The site on this target is a difficult mixture. Two exposed strands offer backbone groups for pairing, with a few greasy side chains (Leu37, Phe45, Met46) among them. Around these sit many positive charges (Arg35, Arg42, Arg48, Arg49, Arg52), while Glu17, Glu38, Glu39 and Asp142 supply negative ones. A binder must cover the greasy patches, pair with a strand and place each charge beside its opposite. The target is a bacterial HipA-like C-terminal domain-containing protein.

Target sequence: MGTDHELGSSQDYGRIEYAYALMAQAAGIDMAPCRLLEEGGRAHFMTRRFDREPGADGKTVKHHMQSLCAMAHLDYKQKATHDYAQLFQTIQRLKLGHEAMAEAFRRMVFNVLTANCDDHSKNFGFLLPAGSRQWQLAPAYDITHAYNPKGEWTYQHLLGVNGKFGNISRDDLLHLADRYAIGPASKIIDKTQNVIAHWPEFARQAGLGETVTQSVAQDFGRL

The starting binder is a 65-residue miniprotein with two helices and two strands.

Starting binder: MKKKEKELKKIAKSIMKTMKKYGISNPEPWRVTSPELIDLFKLNNGSSSSSSKSLEIDADFKVKV

Structure prediction before any mutation:
């Protein structure tokens, strides 16, 4: 087995994802429990599955899950095509309520501000718990730093905001919030910005060095 | 295909050994990202958005991607 402890970047991916999970939770995003397990300089990022739970009979209960991709019949491989509006429209069609709309908006704001550009339609999910007829917005998953200006995919966002896949402004976010009656949108944006301003503290908790901490922060969006 | 399956089994074994060290005896309720998975799927620097970043290990120690 090769190791790149001295070479760096794969050793940091789990730490970055853990730091993003802590930061997303501080911003009020619904995330399943997470752990970072360290062994011999390696870091394993672990998140609790939300489509499984123990049953009363000792058997695992499995909940049905579908991605936005499946739910809205999207082709997530079509670049510069799909939009966060489709997430909000799906939440409305499923009648998940105001809290689900606010949660989805919070995730969009977070992804825009933290350079999580891998925000394609497979990364938003919906749960139908066993024995229920009521869909739920699933907890957030796969939230991390994903920006590569030289890459084919994450040089810009994979879901647009009002048809923009980069250079997304505060007004762009507020326009979508107004269109879908999401409030208080300005407070959500402000809280998210305030949390992200403490990125170095979340990075330190995850065991990231200063160079990686600063490199990630350089990619953050400015509204 | 068989080369990646062999590597995945080695990685899963290492992850489960680490989990047991932390008192986690059942891997089924967890999704795991680790440096070896990142390297195996070439996820460094966002080389492909369609690639899985995590691994599911069921109660029979079988690996799902």
């Amino acid at each position: 087995m090769g190791t790149d402890h001295e070479l760096g970047s794969s050793q940091d991916y789990g730490r970055i994802e853990y730091a993003y999970a802590l930061m997303a939770q501080a911003a009020g995003i619904d995330m399943a429990p997470c752990r970072l397990l360290e062994e011999g300089g390696r870091a394993h990022f672990m998140t609790r599955r939300f489509d499984r739970e123990p049953g009363a009979d000792g058997k695992t209960v499995k909940h049905h899950m579908q991605s936005l991709c499946a739910m809205a019949h999207l082709d997530y491989k079509q670049k510069a095509t799909h939009d966060y509006a489709q997430l909000f429209q799906t939440i409305q069609r499923l009648k998940l309520g105001h809290e689900a709309m606010a949660e989805a908006f919070r995730r969009m704001v977070f992804n825009v501000l933290t350079a999580n550009c891998d925000d394609h339609s497979k990364n938003f999910g919906f749960l139908l718990p066993a024995g229920s007829r009521q869909w739920q917005l699933a907890p957030a998953y796969d939230i991390t730093h994903a920006y590569n200006p030289k890459g084919e995919w994450t040089y810009q966002h994979l879901l647009g905001v009002n048809g923009k896949f980069g250079n997304i402004s505060r007004d762009d976010l507020l326009h979508l919030a107004d269109r879908y009656a999401i409030g208080p949108a300005s407070k959500i944006i402000d809280k998210t910005q305030n949390v992200i301003a403490h990125w170095p503290e979340f990075a330190r908790q995850a065991g990231l060095g200063e160079t990686v901490t600063q490199s990630v922060a350089q990619d953050f969006g400015r509204l | 295909m068989k080369k990646k399956e062999k590597e995945l089994k080695k990685i899963a074994k290492s992850i489960m050994k680490t989990m047991k060290k932390y008192g986690i005896s059942n891997p089924e309720p967890w999704r795991v990202t680790s440096p070896e998975l990142i390297d195996l799927f070439k996820l460094n620097n966002g080389s492909s958005s369609s690639s899985s970043k995590s691994l599911e290990i069921d109660a029979d120690f079988k690996v799902k991607v």

In its modelled complex, the first binder strand paired with the target strand through Arg31 and Thr33, and Trp30 lay across Arg35, Met46, Thr47 and Arg48. The first helix covered Leu37 and Met46, and the second reached Ser10, Tyr13 and Arg42. Structures and outcomes here are all model predictions, and experiments might show something different.

The first mutant carried P35L and E56D. Binder Pro35, at the start of the second helix, lay against target Ser10 and Gln11; Glu56, in the second strand, only brushed Arg49. The mutant is expected to bind about as well as the parent, which was kept. Leu35 touched Ser10 and Tyr13, while Asp56 held no steady contact. The pose shifted and the Glu36 salt bridge with Arg42 was lost, so small gains and losses probably offset each other.

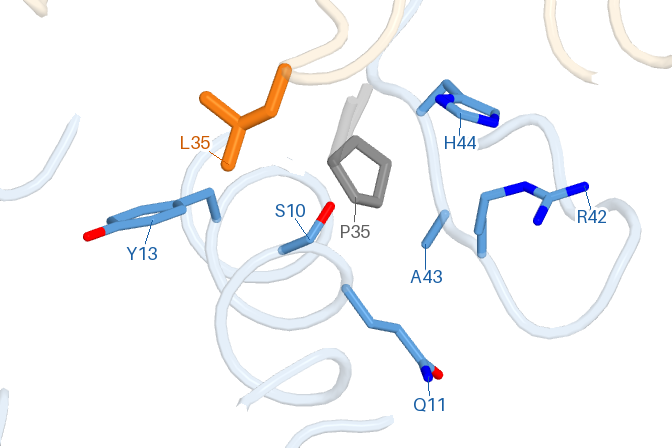
Close-up of P35L, old side chain gray, new one orange and target residues blue, with Ser10, Gln11, Tyr13, Arg42, Ala43 and His44 drawn. The close-ups each come from a single predicted structure, whose polar contacts are dashed; some don't hold up in repeat predictions, and the text doesn't count them.

The next mutant combined E36Q with S48G. Glu36, in the second helix, made a salt bridge with target Arg42, and Ser48, in the loop between helix and strand, came only fleetingly near Trp153. No real difference from the parent is predicted, and the parent stayed. Gln36 still lay against Arg42 but, being neutral, could not keep the salt bridge. That charge pair was apparently not decisive in this parent.

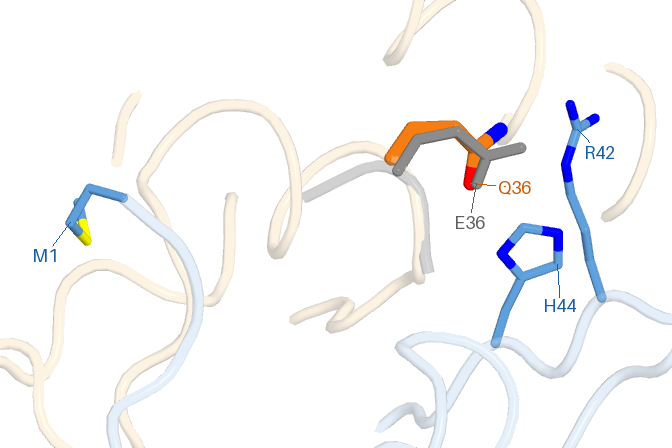
Close-up of E36Q, with target Met1, Arg42 and His44 drawn.

Four substitutions followed together: I24T, N44T, N45Y and E56D. Ile24, in the loop before the first strand, covered target Arg35 and Met46; the other three made only passing contacts. This mutant, too, is expected to match the parent, which remained in place. None of the four new side chains held a steady contact, yet Tyr22 gained a hydrogen bond to Arg35 as the pose shifted. That gain may have made up for the lost Ile24 contacts.

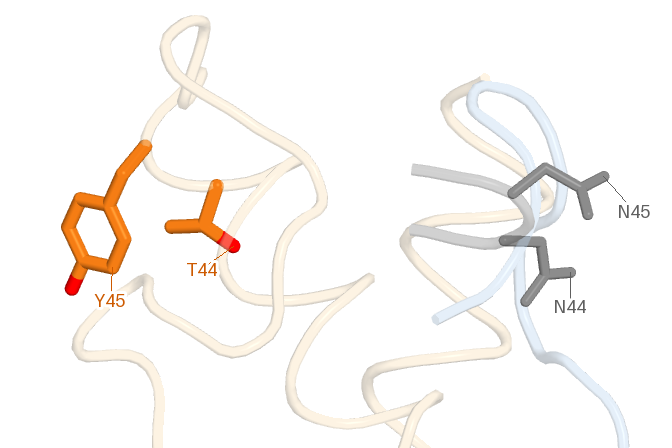
Close-up of N44T and N45Y, with the old binder laid onto the new pose and no target residue close enough to be drawn.

Another mutant joined I15A, K21R, E28T and R31Q. Arg31 paired with target Thr47 through its backbone and lay against Arg49. Ile15 and Glu28 made only slight contacts, and Lys21 made none. It is expected to be a weaker binder, so the parent was retained. The model gave no reliable placement for this mutant, so its contacts cannot be read and the cause stays open among the four changes.

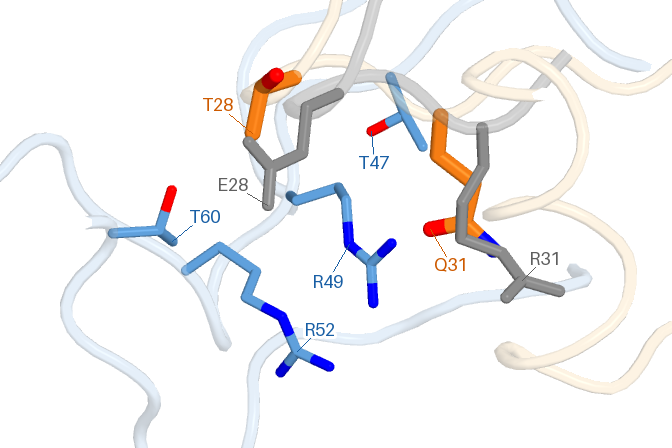
Close-up of R31Q and E28T, with target Thr47, Arg49, Arg52 and Thr60 drawn.

I11L, E28F, T33K and D39E were then made in one mutant. Ile11 had no steady contact, and Glu28 only brushed Arg49 and Thr60. Thr33 paired with target Phe45 through its backbone, and Asp39 hydrogen-bonded to Ser10. The model expects a much stronger binder, and this mutant became the parent. Leu11 now touched Arg42, and Phe28 covered Arg48, Arg52, Glu53 and Pro54. Lys33 kept the backbone pairing and added salt bridges to Glu17 and Asp142, while Glu39 lost its contact. A positive charge between two acids is a likely contributor, though the four changes were not separated.

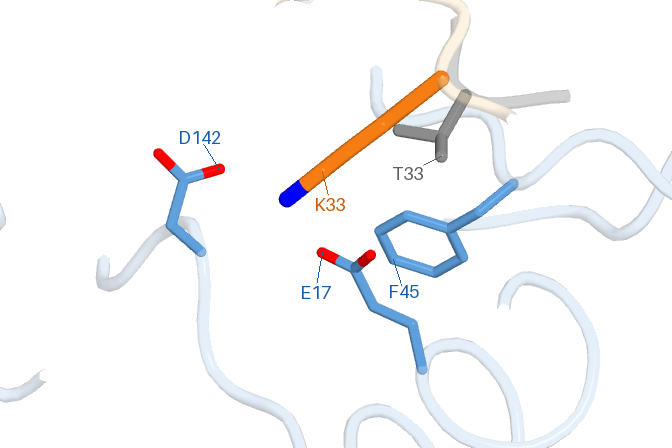
Close-up of T33K, with target Glu17, Phe45 and Asp142 drawn.

In this new parent, W30N and E56K were tried. Trp30, in the first strand, spanned target Arg35, Met46, Thr47 and Arg48, and Glu56 now formed a salt bridge with Arg49. The mutant is predicted to be a much weaker binder, and the parent was kept. No trustworthy pose emerged. Asn is far smaller than Trp, and Lys would set a positive charge near Arg49; either could do harm.

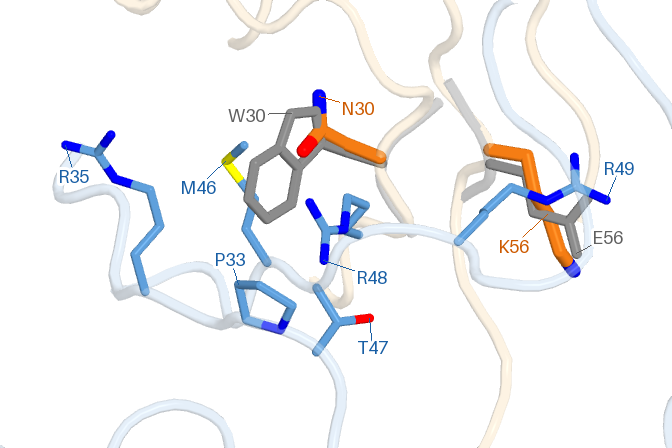
Close-up of W30N and E56K, with target Pro33, Arg35, Met46, Thr47, Arg48 and Arg49 drawn.

T18S and F28Q came next. Thr18, in the first helix, touched target Leu37 and Glu39, while Phe28, in the loop, covered Arg48, Arg52, Glu53 and Pro54. Weaker binding than the parent's is expected, and the parent held. Ser18 kept both contacts. Gln28 even gained hydrogen bonds, to Arg48 and to the backbone of Arg49 and Arg52, but Met19 lost Leu37. Perhaps the new polar contacts did not repay the lost aromatic surface.

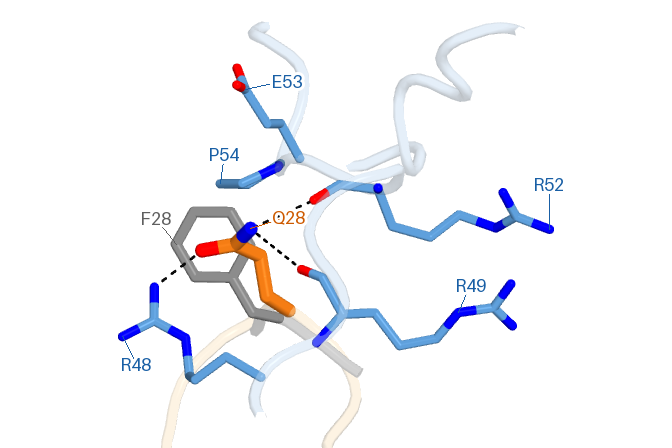
Close-up of F28Q, with target Arg48, Arg49, Arg52, Glu53 and Pro54 drawn.

The following mutant held S14T, I15V, I24L and R31A. Ser14 hydrogen-bonded to target Glu39, Ile15 touched Glu39 and His44, Ile24 lay on Arg35, and Arg31 met Arg49 while pairing with Thr47. A much weaker binder is expected, and the parent stayed. Thr14 lost the hydrogen bond, Val15 lost Glu39, and Ala31 kept only its backbone pairing; Leu24 still reached Arg35. Several small losses may have added up.

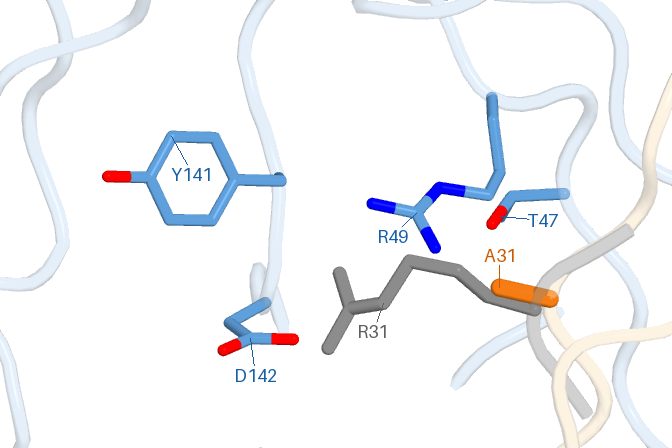
Close-up of R31A, with target Thr47, Arg49, Tyr141 and Asp142 drawn.

I24N was paired with S49Y. Ile24 rested on target Arg35, and Ser49, in the long loop, touched nothing steadily. Predicted binding fell far below the parent's, so the parent was kept. Neither new side chain made a steady contact, and Glu36 lost its hydrogen bond to Ser10. Losing the Ile24 contact is not a full explanation, since I24T lost it earlier at no predicted cost.

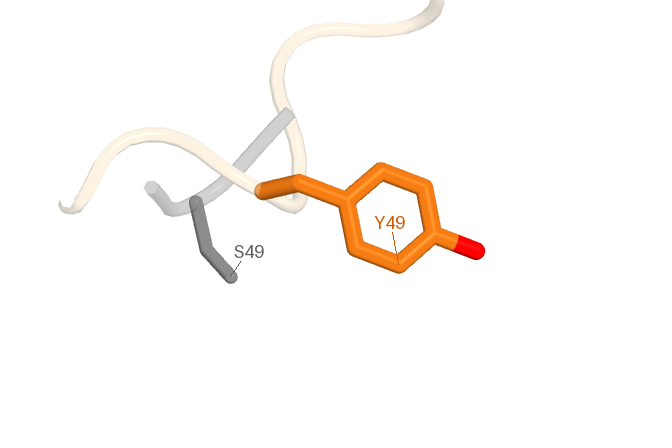
Close-up of S49Y, with the old binder laid onto the new pose and no target residue close enough to be drawn.

L11E, F28M, R31A and E36V were combined next. Leu11 touched target Arg42; Phe28 covered Arg48, Arg52, Glu53 and Pro54; Arg31 met Arg49 and paired with Thr47; Glu36 hydrogen-bonded to Ser10 and lay against Arg42. The result is expected to be a much weaker binder, and the parent remained. Glu11 made a salt bridge with Arg42 but sat near the like charge of Glu39. Met28 moved to Thr60, Ala31 kept only its pairing, and Val36, unable to hydrogen-bond through its side chain, lost its contacts. The harm cannot be assigned to one change.

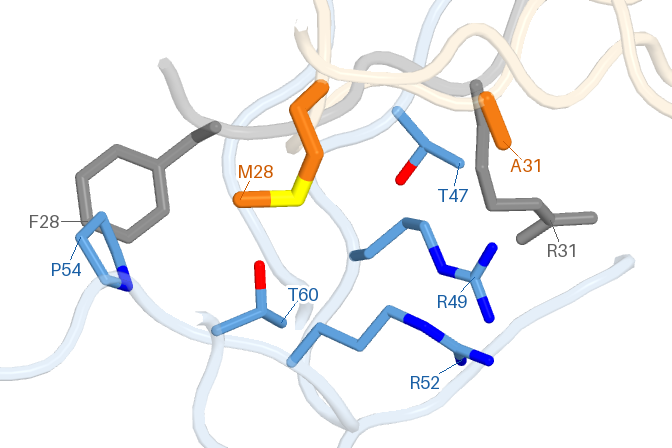
Close-up of F28M and R31A, with the old binder laid onto the new pose and target Thr47, Arg49, Arg52, Pro54 and Thr60 drawn.

P29E and R31N were made together. Pro29, just before the first strand, paired with target Arg49 through its backbone and touched Arg49 and Arg52; Arg31 lay against Arg49 and paired with Thr47. This mutant is expected to be a stronger binder, and it became the parent. Glu29 kept the backbone bond and gained a salt bridge with Arg48, while Asn31 kept its pairing and added a hydrogen bond to Arg49. Phe28 lost its contacts with Arg48 and Arg52. Replacing a positive side chain beside Arg49 and adding a negative one beside Arg48 both suit this basic patch.

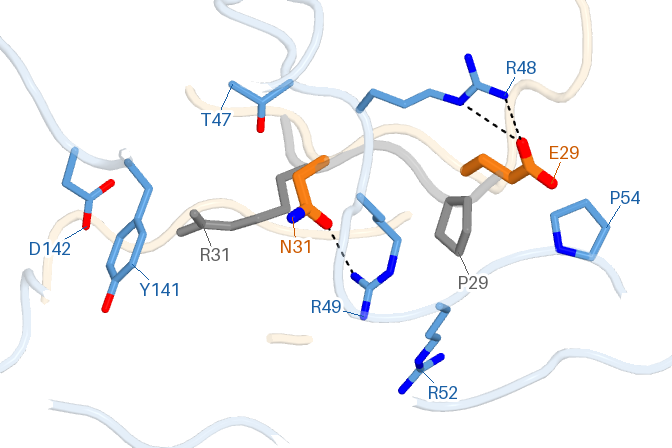
Close-up of R31N and P29E, with target Thr47, Arg48, Arg49, Arg52, Pro54, Tyr141 and Asp142 drawn.

On this parent, L37I and S51G were introduced. Neither Leu37, in the second helix, nor Ser51, in the long loop, had a steady target contact. The mutant is predicted to be a weaker binder, and the parent was retained. The new residues made only faint contacts, with His44 and Lys122. Elsewhere, Ser14 lost Glu39 and Glu56 lost its salt bridge with Arg52, but the contacts do not show why these distant changes should matter.

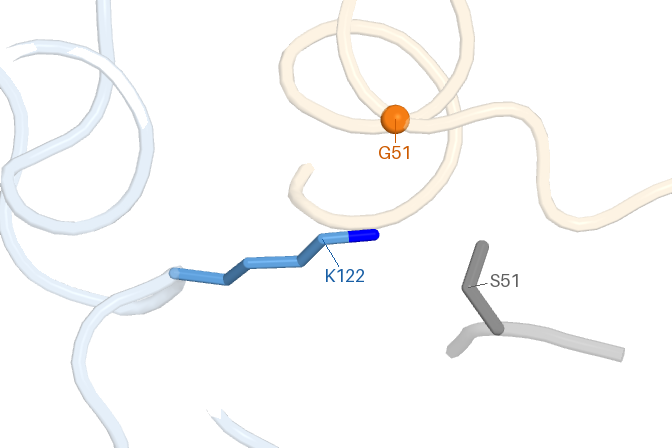
Close-up of S51G, with the old binder laid onto the new pose and target Lys122 drawn.

Y22E and E56T were tested together. Tyr22, in the first helix, lay against target Leu37, and Glu56 made salt bridges with Arg49 and Arg52. Binding is expected to be much the same as the parent's, and the parent stayed. Glu22 still touched Leu37, and Thr56 kept contact with Arg49 without the salt bridges. Those charge pairs seem dispensable here, unless Glu22 compensated for them.

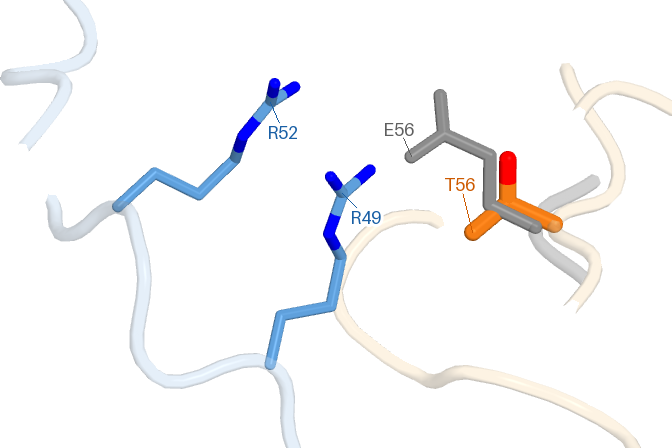
Close-up of E56T, with target Arg49 and Arg52 drawn.

T18W, E29N, N31E and K33R changed four contact positions at once. Thr18 touched target Leu37 and Glu39, Glu29 held Arg48, Asn31 hydrogen-bonded to Arg49, and Lys33 bridged Glu17 and Asp142. A much weaker binder is predicted, and the parent was kept. With no dependable pose, the new contacts are unknown. Trp is much bulkier than Thr and may not fit, but any of the four could be responsible.

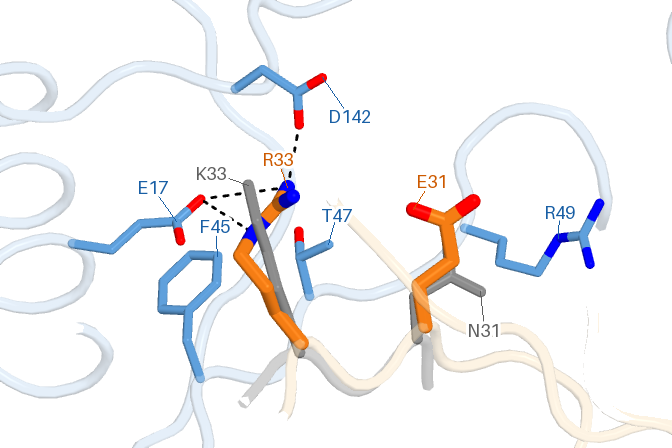
Close-up of K33R and N31E, with target Glu17, Phe45, Thr47, Arg49 and Asp142 drawn.

L11F, N26D, E29K and E36V formed another mutant. Leu11 touched target Arg42, Asn26 touched nothing steadily, Glu29 held its salt bridge with Arg48, and Glu36 met Ser10 and Arg42. It is expected to bind much more weakly than the parent, which stayed. Phe11 moved to His44, Asp26 remained without contact, Lys29 kept only its backbone bond, and Val36 lost Ser10. Lys29 brings positive charge to an already positive patch, a plausible part of the loss.

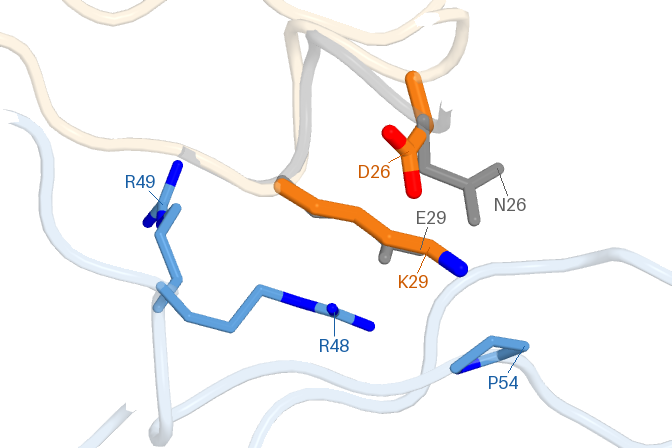
Close-up of E29K and N26D, with target Arg48, Arg49 and Pro54 drawn.

P35A and S54T were also tried on this parent. Pro35 lay against target Tyr13, and Ser54, in the long loop, came only briefly near Asp142. The mutant is expected to be a weaker binder, and the parent held. Ala35 kept Tyr13 and gained Ser10, and Thr54 behaved like Ser54. Ser14 lost Glu39 and Glu56 lost Arg52, but the contacts at the changed positions do not explain the result.

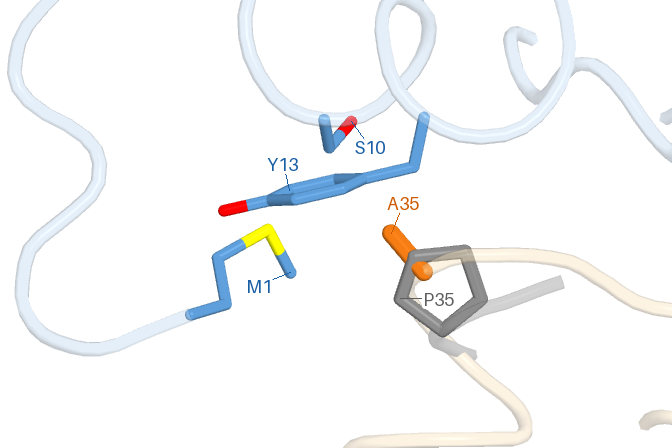
Close-up of P35A, with target Met1, Ser10 and Tyr13 drawn.

The best design overall was therefore the P29E and R31N mutant, which also carries I11L, E28F, T33K and D39E. It is expected to be a much stronger binder than the start.

Best design: MKKKEKELKKLAKSIMKTMKKYGISNPFEWNVKSPELIELFKLNNGSSSSSSKSLEIDADFKVKV

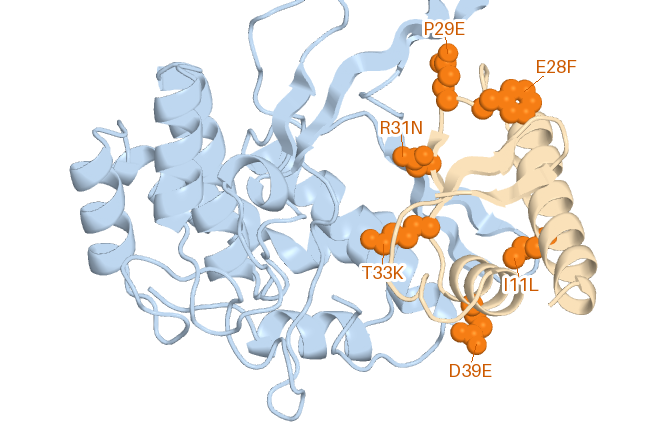
The whole final complex, target pale blue and binder pale orange, with the side chains that differ from the start as orange spheres.

The predictions favor a binder whose first strand pairs with the target strand and carries side chains matched to their neighbors. Position 30 appears to want a large aromatic such as Trp, though its replacement was tested only alongside E56K. Position 33 suits Lys, between Glu17 and Asp142. Position 29 suits Glu beside Arg48; Asn and Lys there appeared only in much weaker mutants. Position 31 did best with Asn, while Gln, Ala and Glu all came in weaker combinations. On the helices, Leu11, Thr18 and Ile24 are best left alone in the final design, as is Glu36, although Gln36 was tolerated in the start. Positions 22 and 56 look more forgiving, but Lys56 is a risk near Arg49. Phe28 arrived with a large gain, yet it has no steady contact in the final model, so its value is uncertain. Above all, the predictions advise against adding positive charge beside the arginines or trimming the aromatic surface of Trp30. Because every mutant carried more than one substitution, these remain leads to test one at a time.